The target is the multiple antibiotic resistance protein MarR.

Target sequence: MTVAHHHLSNLQASDSDSTAANSTAAHSTDHALNHVIIEFYEKLSSWEHAIVRDKGFSLSQVHTIELLGVHGAMRMKELADKIGVTTGTLTVQIDKMVEAQWVVRRPHETDRRSILVELTDKGQTLFLEHDALHLQLTTDLTAKMSCEERVVLVNLLSRMNNEF

Starting minibinder sequence: SFKDMNLKEQYKVYQEGKFEANLIQLIYHEAEDGKTLDEIEAIALADIDEAVEKKDLSDEARLRLRRAAMETLAEVEAAQ

This is the structural model for those sequences.
């Protein structure tokens, strides 16, 4: 607080003082939020990098594995749409993942023009390991929060994500 | 300029940059796969059109990305 203001005008002015204090408190809260968000991002990013480093994945390849693990075999166009990339971009990524034996392409049994992308056994194992690591991290980060606090946290983070 | 954009516009600029990097990677990937320059051009232009159809790219970005694709194809041709 502190306004070191010079102020001025302090006499006034409990409404004036209250307004100045609220404005200063709002700016202090904004700074605290900014620092916490940046620090959390840096810590989460470092953790993500560490867990994928030894597996030879990019983070985008991990997202693709997560989608295939959750939804099962998917057509190339469906997968591209869910990731938010073009089919050309996805083709490059899937070719590399096929070479690494995380996924296969399979013809659709009833629509032979369609190609499905599916996790191999190795890809499924990776999905389960990665998903378990993320769940463990989330559990550790929130272990001392009440159920109500966790619900609030989900809501607030979702609202922030919607601003993008 | 970037700082004058709202948050949704800033995020869209980031997404357009990612697409450009991926497009360049696609061109080199298809060249390594042995496709002809004409085939790669068709693939790259179709990929740009797909992105515009999904409304991920502006018309201005379409022209810039077509130029970037042709520049990358020229690099591939010179390396052959």
């Amino acid at each position: 607080m502190t306004v070191a203001h010079h102020h001025l005008s302090n006499l006034q002015a409990s409404d004036s003082d209250s307004t100045a204090a609220n404005s200063t408190a709002a700016h202090s809260t904004d700074h605290a939020l900014n620092h916490v968000i940046i620090e959390f991002y840096e810590k989460l990013s470092s953790w993500e990098h560490a867990i994928v480093r030894d597996k030879g994945f990019s983070l985008s390849q991990v997202h693709t594995i997560e989608l295939l693990g959750v939804h099962g075999a998917m057509r190339m166009k469906e997968l591209a749409d869910k990731i938010g990339v073009t089919t050309g971009t996805l083709t490059v990524q899937i070719d590399k993942m096929v070479e690494a034996q995380w996924v296969v392409r399979r013809p659709h049994e009833t629509d032979r023009r369609s190609i499905l992308v599916e996790l191999t056994d190795k890809g499924q194992t990776l999905f389960l390991e990665h998903d378990a690591l993320h769940l463990q991290l989330t559990t550790d980060l929130t272990a001392k929060m009440s159920c109500e606090e966790r619900v609030v946290l989900v809501n607030l983070l979702s609202r922030m994500n919607n601003e993008f | 300029s970037f700082k004058d954009m709202n948050l949704k516009e800033q995020y869209k600029v980031y997404q357009e940059g990612k697409f450009e990097a991926n497009l360049i990677q696609l061109i080199y990937h298809e060249a390594e796969d042995g496709k002809t320059l004409d085939e790669i051009e068709a693939i790259a232009l179709a990929d740009i059109d797909e992105a515009v159809e999904k409304k991920d790219l502006s018309d201005e970005a379409r022209l810039r990305l077509r130029r970037a694709a042709m520049e990358t194809l020229a690099e591939v041709e010179a390396a052959q």

Nothing here comes from an experiment: the structures and all effects on binding are computed predictions.

Q: Step 1 makes two mutations in the binder's first helix, p.Lys8Trp and p.Asn22Thr. How does the variant compare with the starting design?

A: It is predicted to bind far more weakly. In the starting binder, Lys8 hydrogen-bonds to the backbone of target Asn162 and Phe164, and Asn22 rests against target Thr89. The variant has no reliable placement on the target, and neither mutation can be blamed separately. The starting design remains the parent, the best design so far, on which the next step builds.

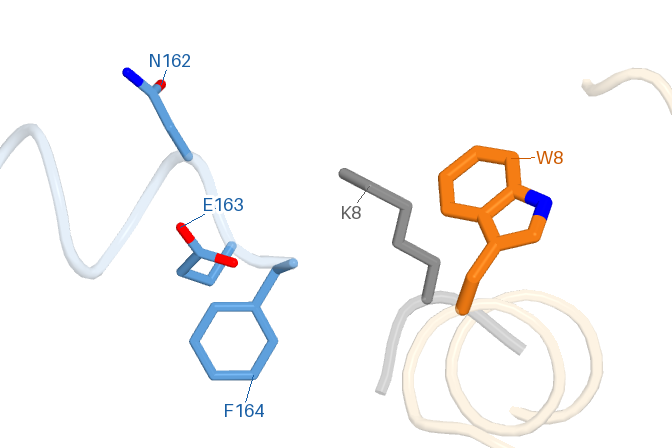
Binder p.Lys8Trp is overlaid on the parent's pose, with the old side chain gray, the new one orange and target Asn162, Glu163 and Phe164 blue. Dashes in these pictures mark polar contacts in a single prediction; the description keeps to bonds found in a majority of the models.

Q: What does p.Lys8Trp do alone in step 2?

A: The calculation strongly disfavors it. Again no dependable complex emerges, so this mutation is damaging enough by itself. A bulky, rigid indole probably cannot replace the flexible lysine amine as a hydrogen-bond donor to the end of the target chain.

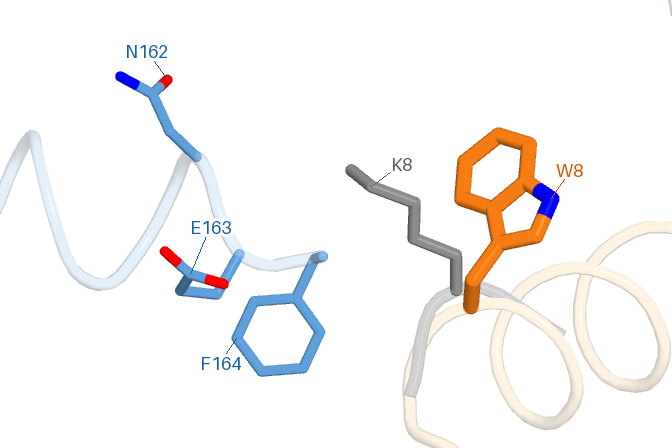
Binder p.Lys8Trp is superimposed on the parent's pose beside target Asn162, Glu163 and Phe164.

Q: Step 3 pairs p.Tyr11Trp with p.Asn22His, both in the first helix. What is the result?

A: The pair underperforms badly in silico. The parent's Tyr11 lies against target Phe164, and its Asn22 against target Thr89. Both replacements are larger and may crowd these contacts, but the variant's binding mode is too uncertain to show this, and their effects are not separated.

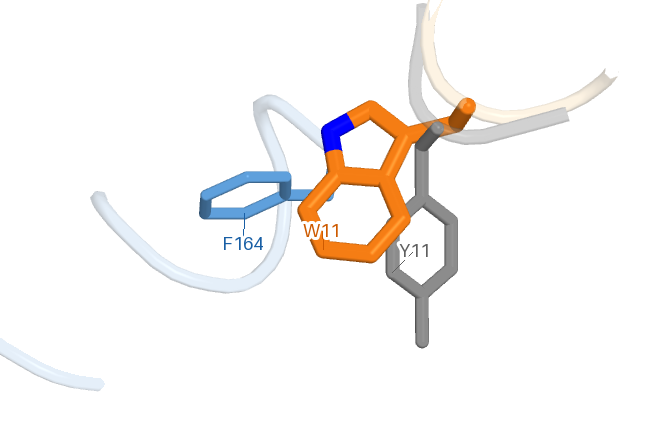
Binder p.Tyr11Trp is laid onto the parent's pose next to target Phe164.

Q: How does the first-helix mutation p.Gln25Glu fare in step 4?

A: It is predicted to bind more tightly. Binder Gln25 touches target Val92, and Glu25 keeps that contact while adding a salt bridge to target Lys96. Glutamate has nearly the shape of glutamine, so the gain probably comes from adding a complementary charge without disturbing the fit. This variant becomes the parent.

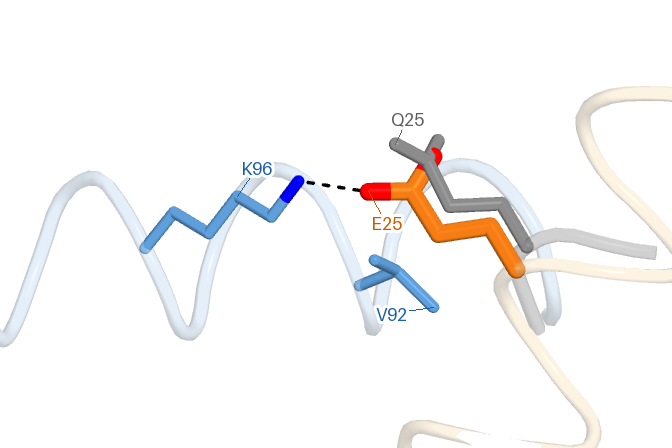
Binder p.Gln25Glu is shown with target Val92 and Lys96.

Q: Step 5 introduces p.Asn22Val. Is it expected to help or hurt?

A: It is expected to hurt a great deal. Binder Asn22 meets target Thr89, whereas the valine variant cannot be placed with confidence. A nonpolar side chain that branches close to the backbone may suit this spot beside a threonine less well than a small amide does.

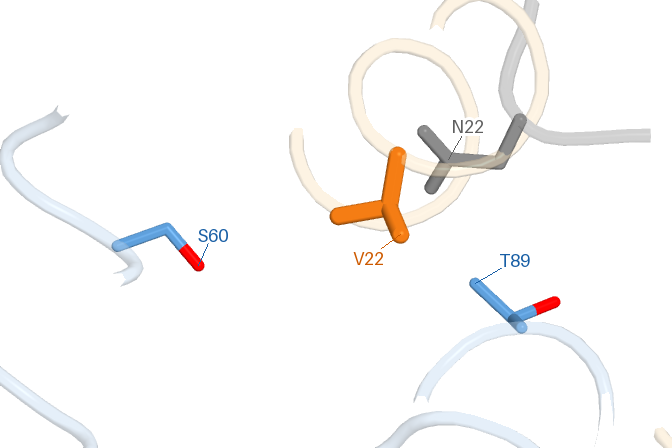
Binder p.Asn22Val appears with target Ser60 and Thr89.

Q: In step 6, p.Asp47Gln alters the binder's second helix. What follows?

A: Predicted binding is much weaker. Binder Asp47 sits against target Thr86 and hydrogen-bonds both to it and to the backbone of Gly88, near the start of a target helix. Exposed backbone NH groups make such sites good partners for a short carboxylate. Glutamine is longer and neutral, which may be why the variant finds no convincing pose.

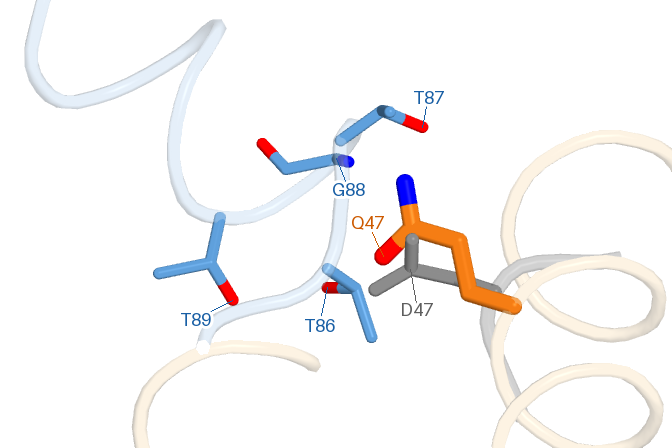
Binder p.Asp47Gln is overlaid on the parent's pose near target Thr86, Thr87, Gly88 and Thr89.

Q: What happens when step 7 combines p.Phe19Asn and p.Leu26Tyr in the first helix?

A: The combination is heavily disfavored by the calculation. In the parent, Phe19 covers target Thr86, and Leu26 nestles against target Gly88 and Val92. The variant yields no trustworthy complex. Losing the ring at position 19, adding a large one at 26, or both could be responsible.

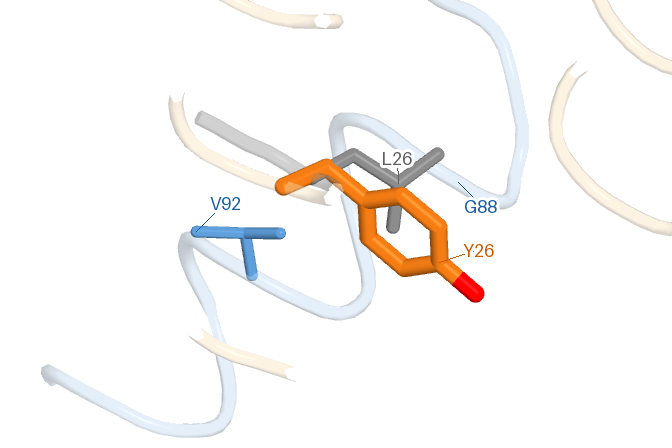
Binder p.Leu26Tyr is set onto the parent's pose with target Gly88 and Val92.

Q: Step 8 makes p.Asp47Asn. How does it compare with the parent?

A: It underperforms by a wide margin in silico. Binder Asn47 still touches and hydrogen-bonds to target Thr86, but the bond to the Gly88 backbone is gone. Asparagine is about the size of aspartate, so this result and the one for glutamine suggest that the carboxylate itself matters.

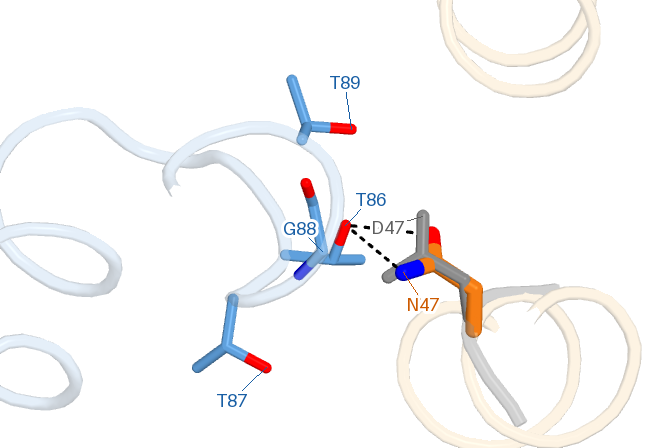
Binder p.Asp47Asn is drawn with target Thr86, Thr87, Gly88 and Thr89.

Q: What is the effect of p.Leu26Phe in step 9?

A: The variant is predicted to bind much more weakly. Leucine's fit against target Gly88 and Val92 gives way to an uncertain binding mode. Glycine lets a neighboring helix approach closely, and the space there may be too tight for an aromatic ring, which would also fit the tyrosine variant of step 7.

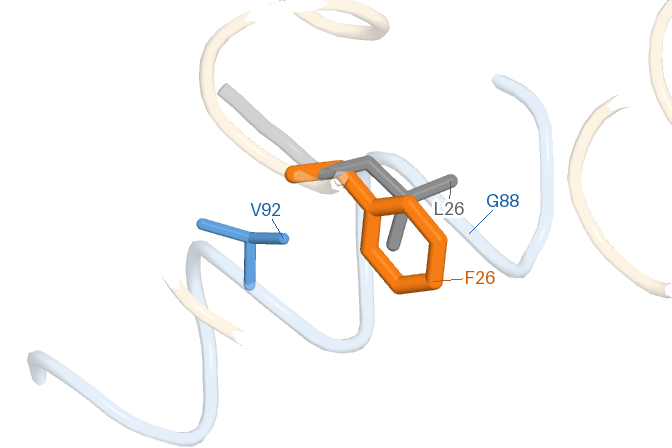
Binder p.Leu26Phe is superimposed on the parent's pose by target Gly88 and Val92.

Q: Step 10 puts p.His29Asp into the first helix. How does the calculation respond?

A: It disfavors the mutation sharply. Binder His29 leans on target Val92 and Asp95 and hydrogen-bonds to the latter. No reliable pose is found with aspartate, which would probably give up that bond and set one negative charge against another.

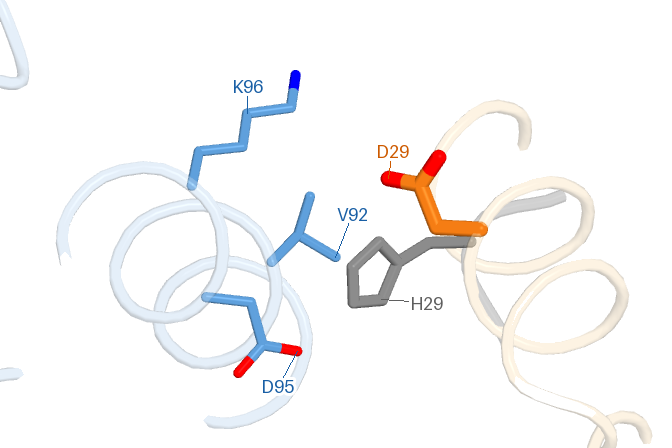
Binder p.His29Asp is laid onto the parent's pose with target Val92, Asp95 and Lys96.

Q: Where does p.Leu26Val leave the design in step 11?

A: It is expected to hurt, though less than phenylalanine does. Binder Val26 reaches the same target residues as leucine, Gly88 and Val92, so the contacts alone do not explain the loss. The shorter side chain may fill the space less completely.

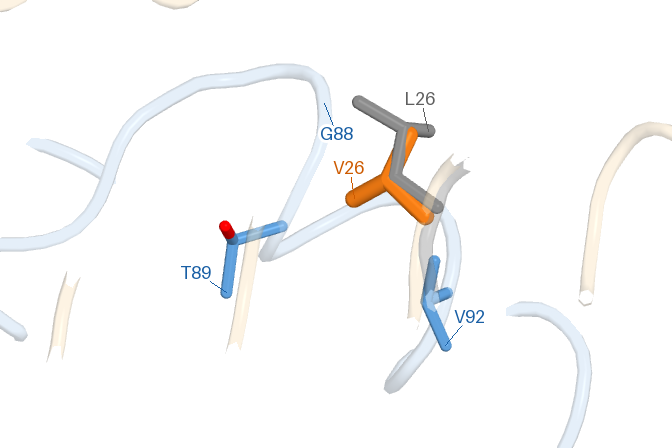
Binder p.Leu26Val is shown beside target Gly88, Thr89 and Val92.

Q: Step 12 joins p.His29Tyr in the first helix with p.Lys54Asn in the second. What is predicted?

A: Binding is predicted to be far weaker. The parent's His29 hydrogen-bonds to target Asp95, while its Lys54 forms a salt bridge with target Asp81 and a hydrogen bond to the Val85 backbone. The variant's placement is unresolved. Tyrosine may be too large, and asparagine lacks lysine's reach and charge, but this step cannot apportion the loss.

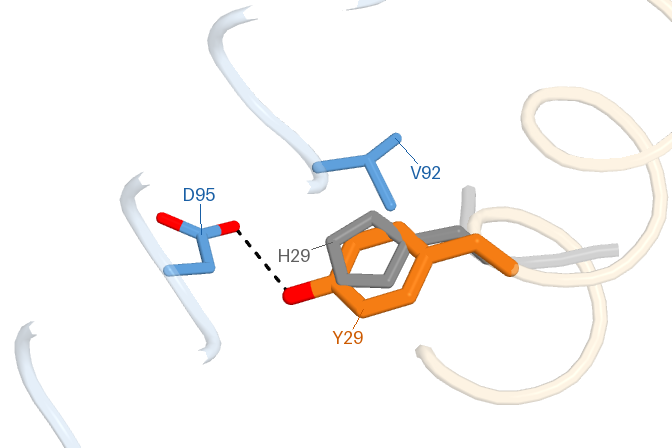
Binder p.His29Tyr appears with target Val92 and Asp95.

Q: How do the adjacent mutations p.Glu25Asp and p.Leu26Ala perform in step 13?

A: Together they underperform severely in silico. Both shorten side chains that meet target Val92, and no credible complex results. Binder Asp25 might fall short of target Lys96, and Ala26 might leave a gap over target Gly88, although neither idea is tested separately here.

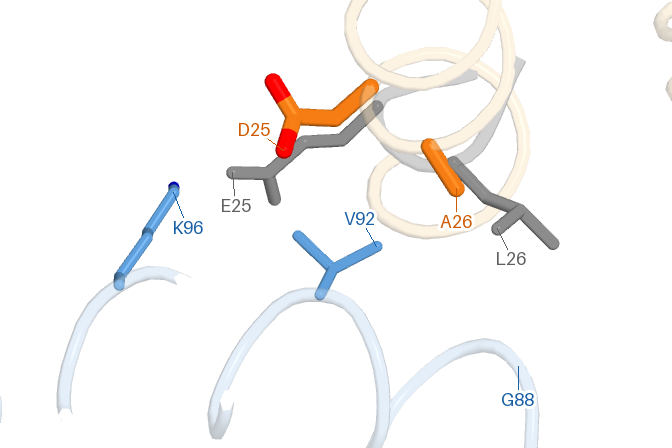
Binder p.Glu25Asp and p.Leu26Ala are overlaid on the parent's pose with target Gly88, Val92 and Lys96.

Q: Step 14 takes p.Leu26Ala by itself. What is the outcome?

A: It is strongly disfavored by the calculation. The pose is again uncertain, plausibly because a methyl group cannot cover target Gly88 and Val92 as leucine does. This mutation is sufficient for a large loss, so the effect of p.Glu25Asp remains unknown.

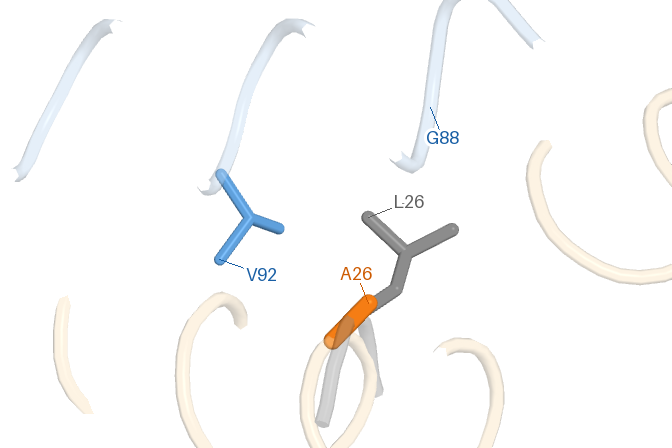
Binder p.Leu26Ala is set onto the parent's pose near target Gly88 and Val92.

Q: What does p.Asp33Lys, farther along the first helix, do in step 15?

A: The calculation favors it. Binder Asp33 has no lasting contact with the target, whereas Lys33 forms a salt bridge with target Asp95. A long, positive side chain seems to suit this acidic patch, even though binder Glu30 now also lies near Asp95, an approach of like charges. The new parent carries Glu25 and Lys33.

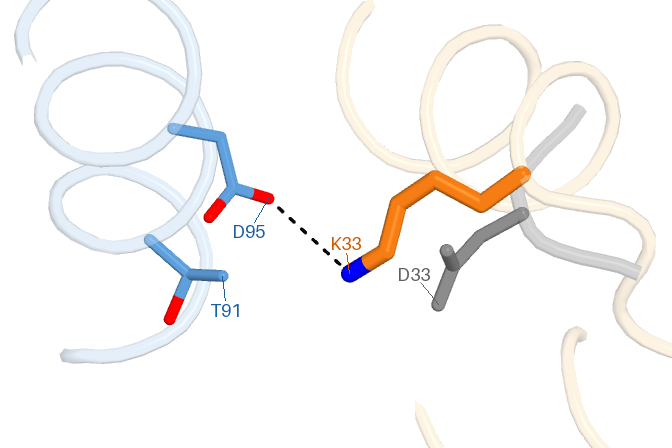
Binder p.Asp33Lys is drawn with target Thr91 and Asp95.

Q: Step 16 combines p.Glu30Leu in the first helix with p.Ile48Val in the second. How does the pair fare?

A: It outperforms the parent in silico. Replacing binder Glu30 removes the negative charge near target Asp95, although Leu30 makes no persistent target contact. Neither does binder residue 48, before or after. Relief of repulsion is a plausible explanation, but neither mutation is isolated. Both are carried forward.

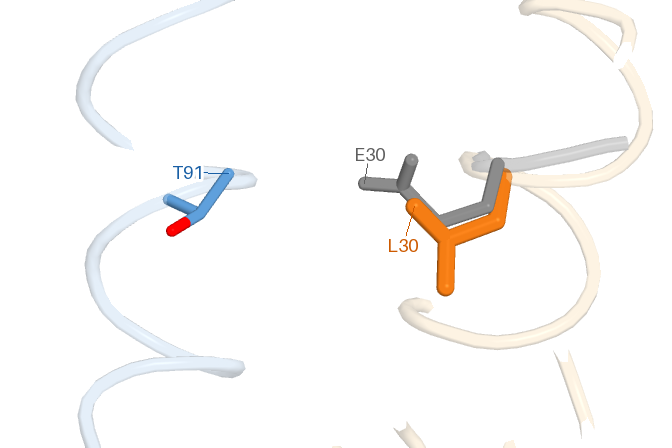
Binder p.Glu30Leu is shown with target Thr91.

Q: In step 17 the mutation is p.Leu26Thr. What is expected?

A: It is predicted to bind more weakly, and the parent stays. Binder Thr26 retains the contacts with target Gly88 and Val92, so no lost partner accounts for the result. Like valine, threonine is shorter than leucine and less suited to a helix, and either property could contribute.

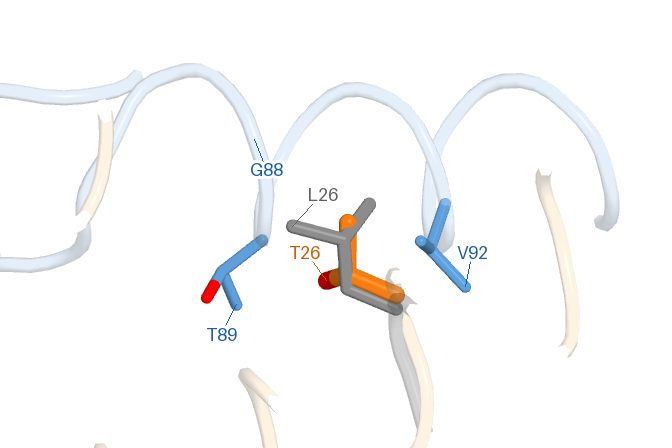
Binder p.Leu26Thr appears beside target Gly88, Thr89 and Val92.

The best design overall is the variant from step 16, carrying p.Gln25Glu, p.Glu30Leu, p.Asp33Lys and p.Ile48Val. It is predicted to bind far more tightly than the starting design, and its interface is modelled with confidence. In this model, binder Lys33 pairs with target Glu99 instead of Asp95, and binder Lys55 hydrogen-bonds to the backbone of target Gly84.

Its sequence is: SFKDMNLKEQYKVYQEGKFEANLIELIYHLAEKGKTLDEIEAIALADVDEAVEKKDLSDEARLRLRRAAMETLAEVEAAQ

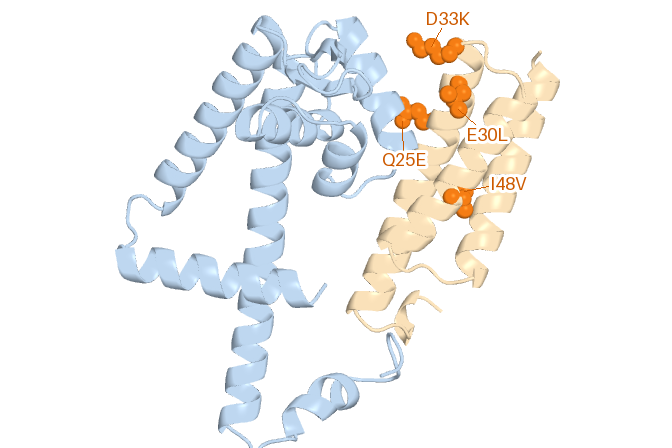
The whole final complex shows the target in pale blue and the binder in pale orange, with side chains that differ from the start as orange spheres.

Against this target, the predictions favor a close fit along the helix bearing Gly88 and Val92, surrounded by complementary charges. Binder position 26 does best with leucine: valine and threonine are disfavored, and alanine and phenylalanine much more so. Position 47 calls for aspartate, facing target Thr86 and the Gly88 backbone. Single mutations also support keeping binder Lys8 at the end of the target chain, Asn22 against target Thr89, and His29 beside target Asp95. Binder Leu7, Tyr11, Phe19, Glu50 and Lys54 make further modelled contacts, but none is tested alone.

The favored charges are glutamate at binder position 25, opposite target Lys96, and lysine at 33, near target Asp95 and Glu99. An uncharged residue at 30 may also help. The predictions argue against acidic side chains facing target Asp95, neutral amides at binder position 47, and bulky rings at 8 or 26.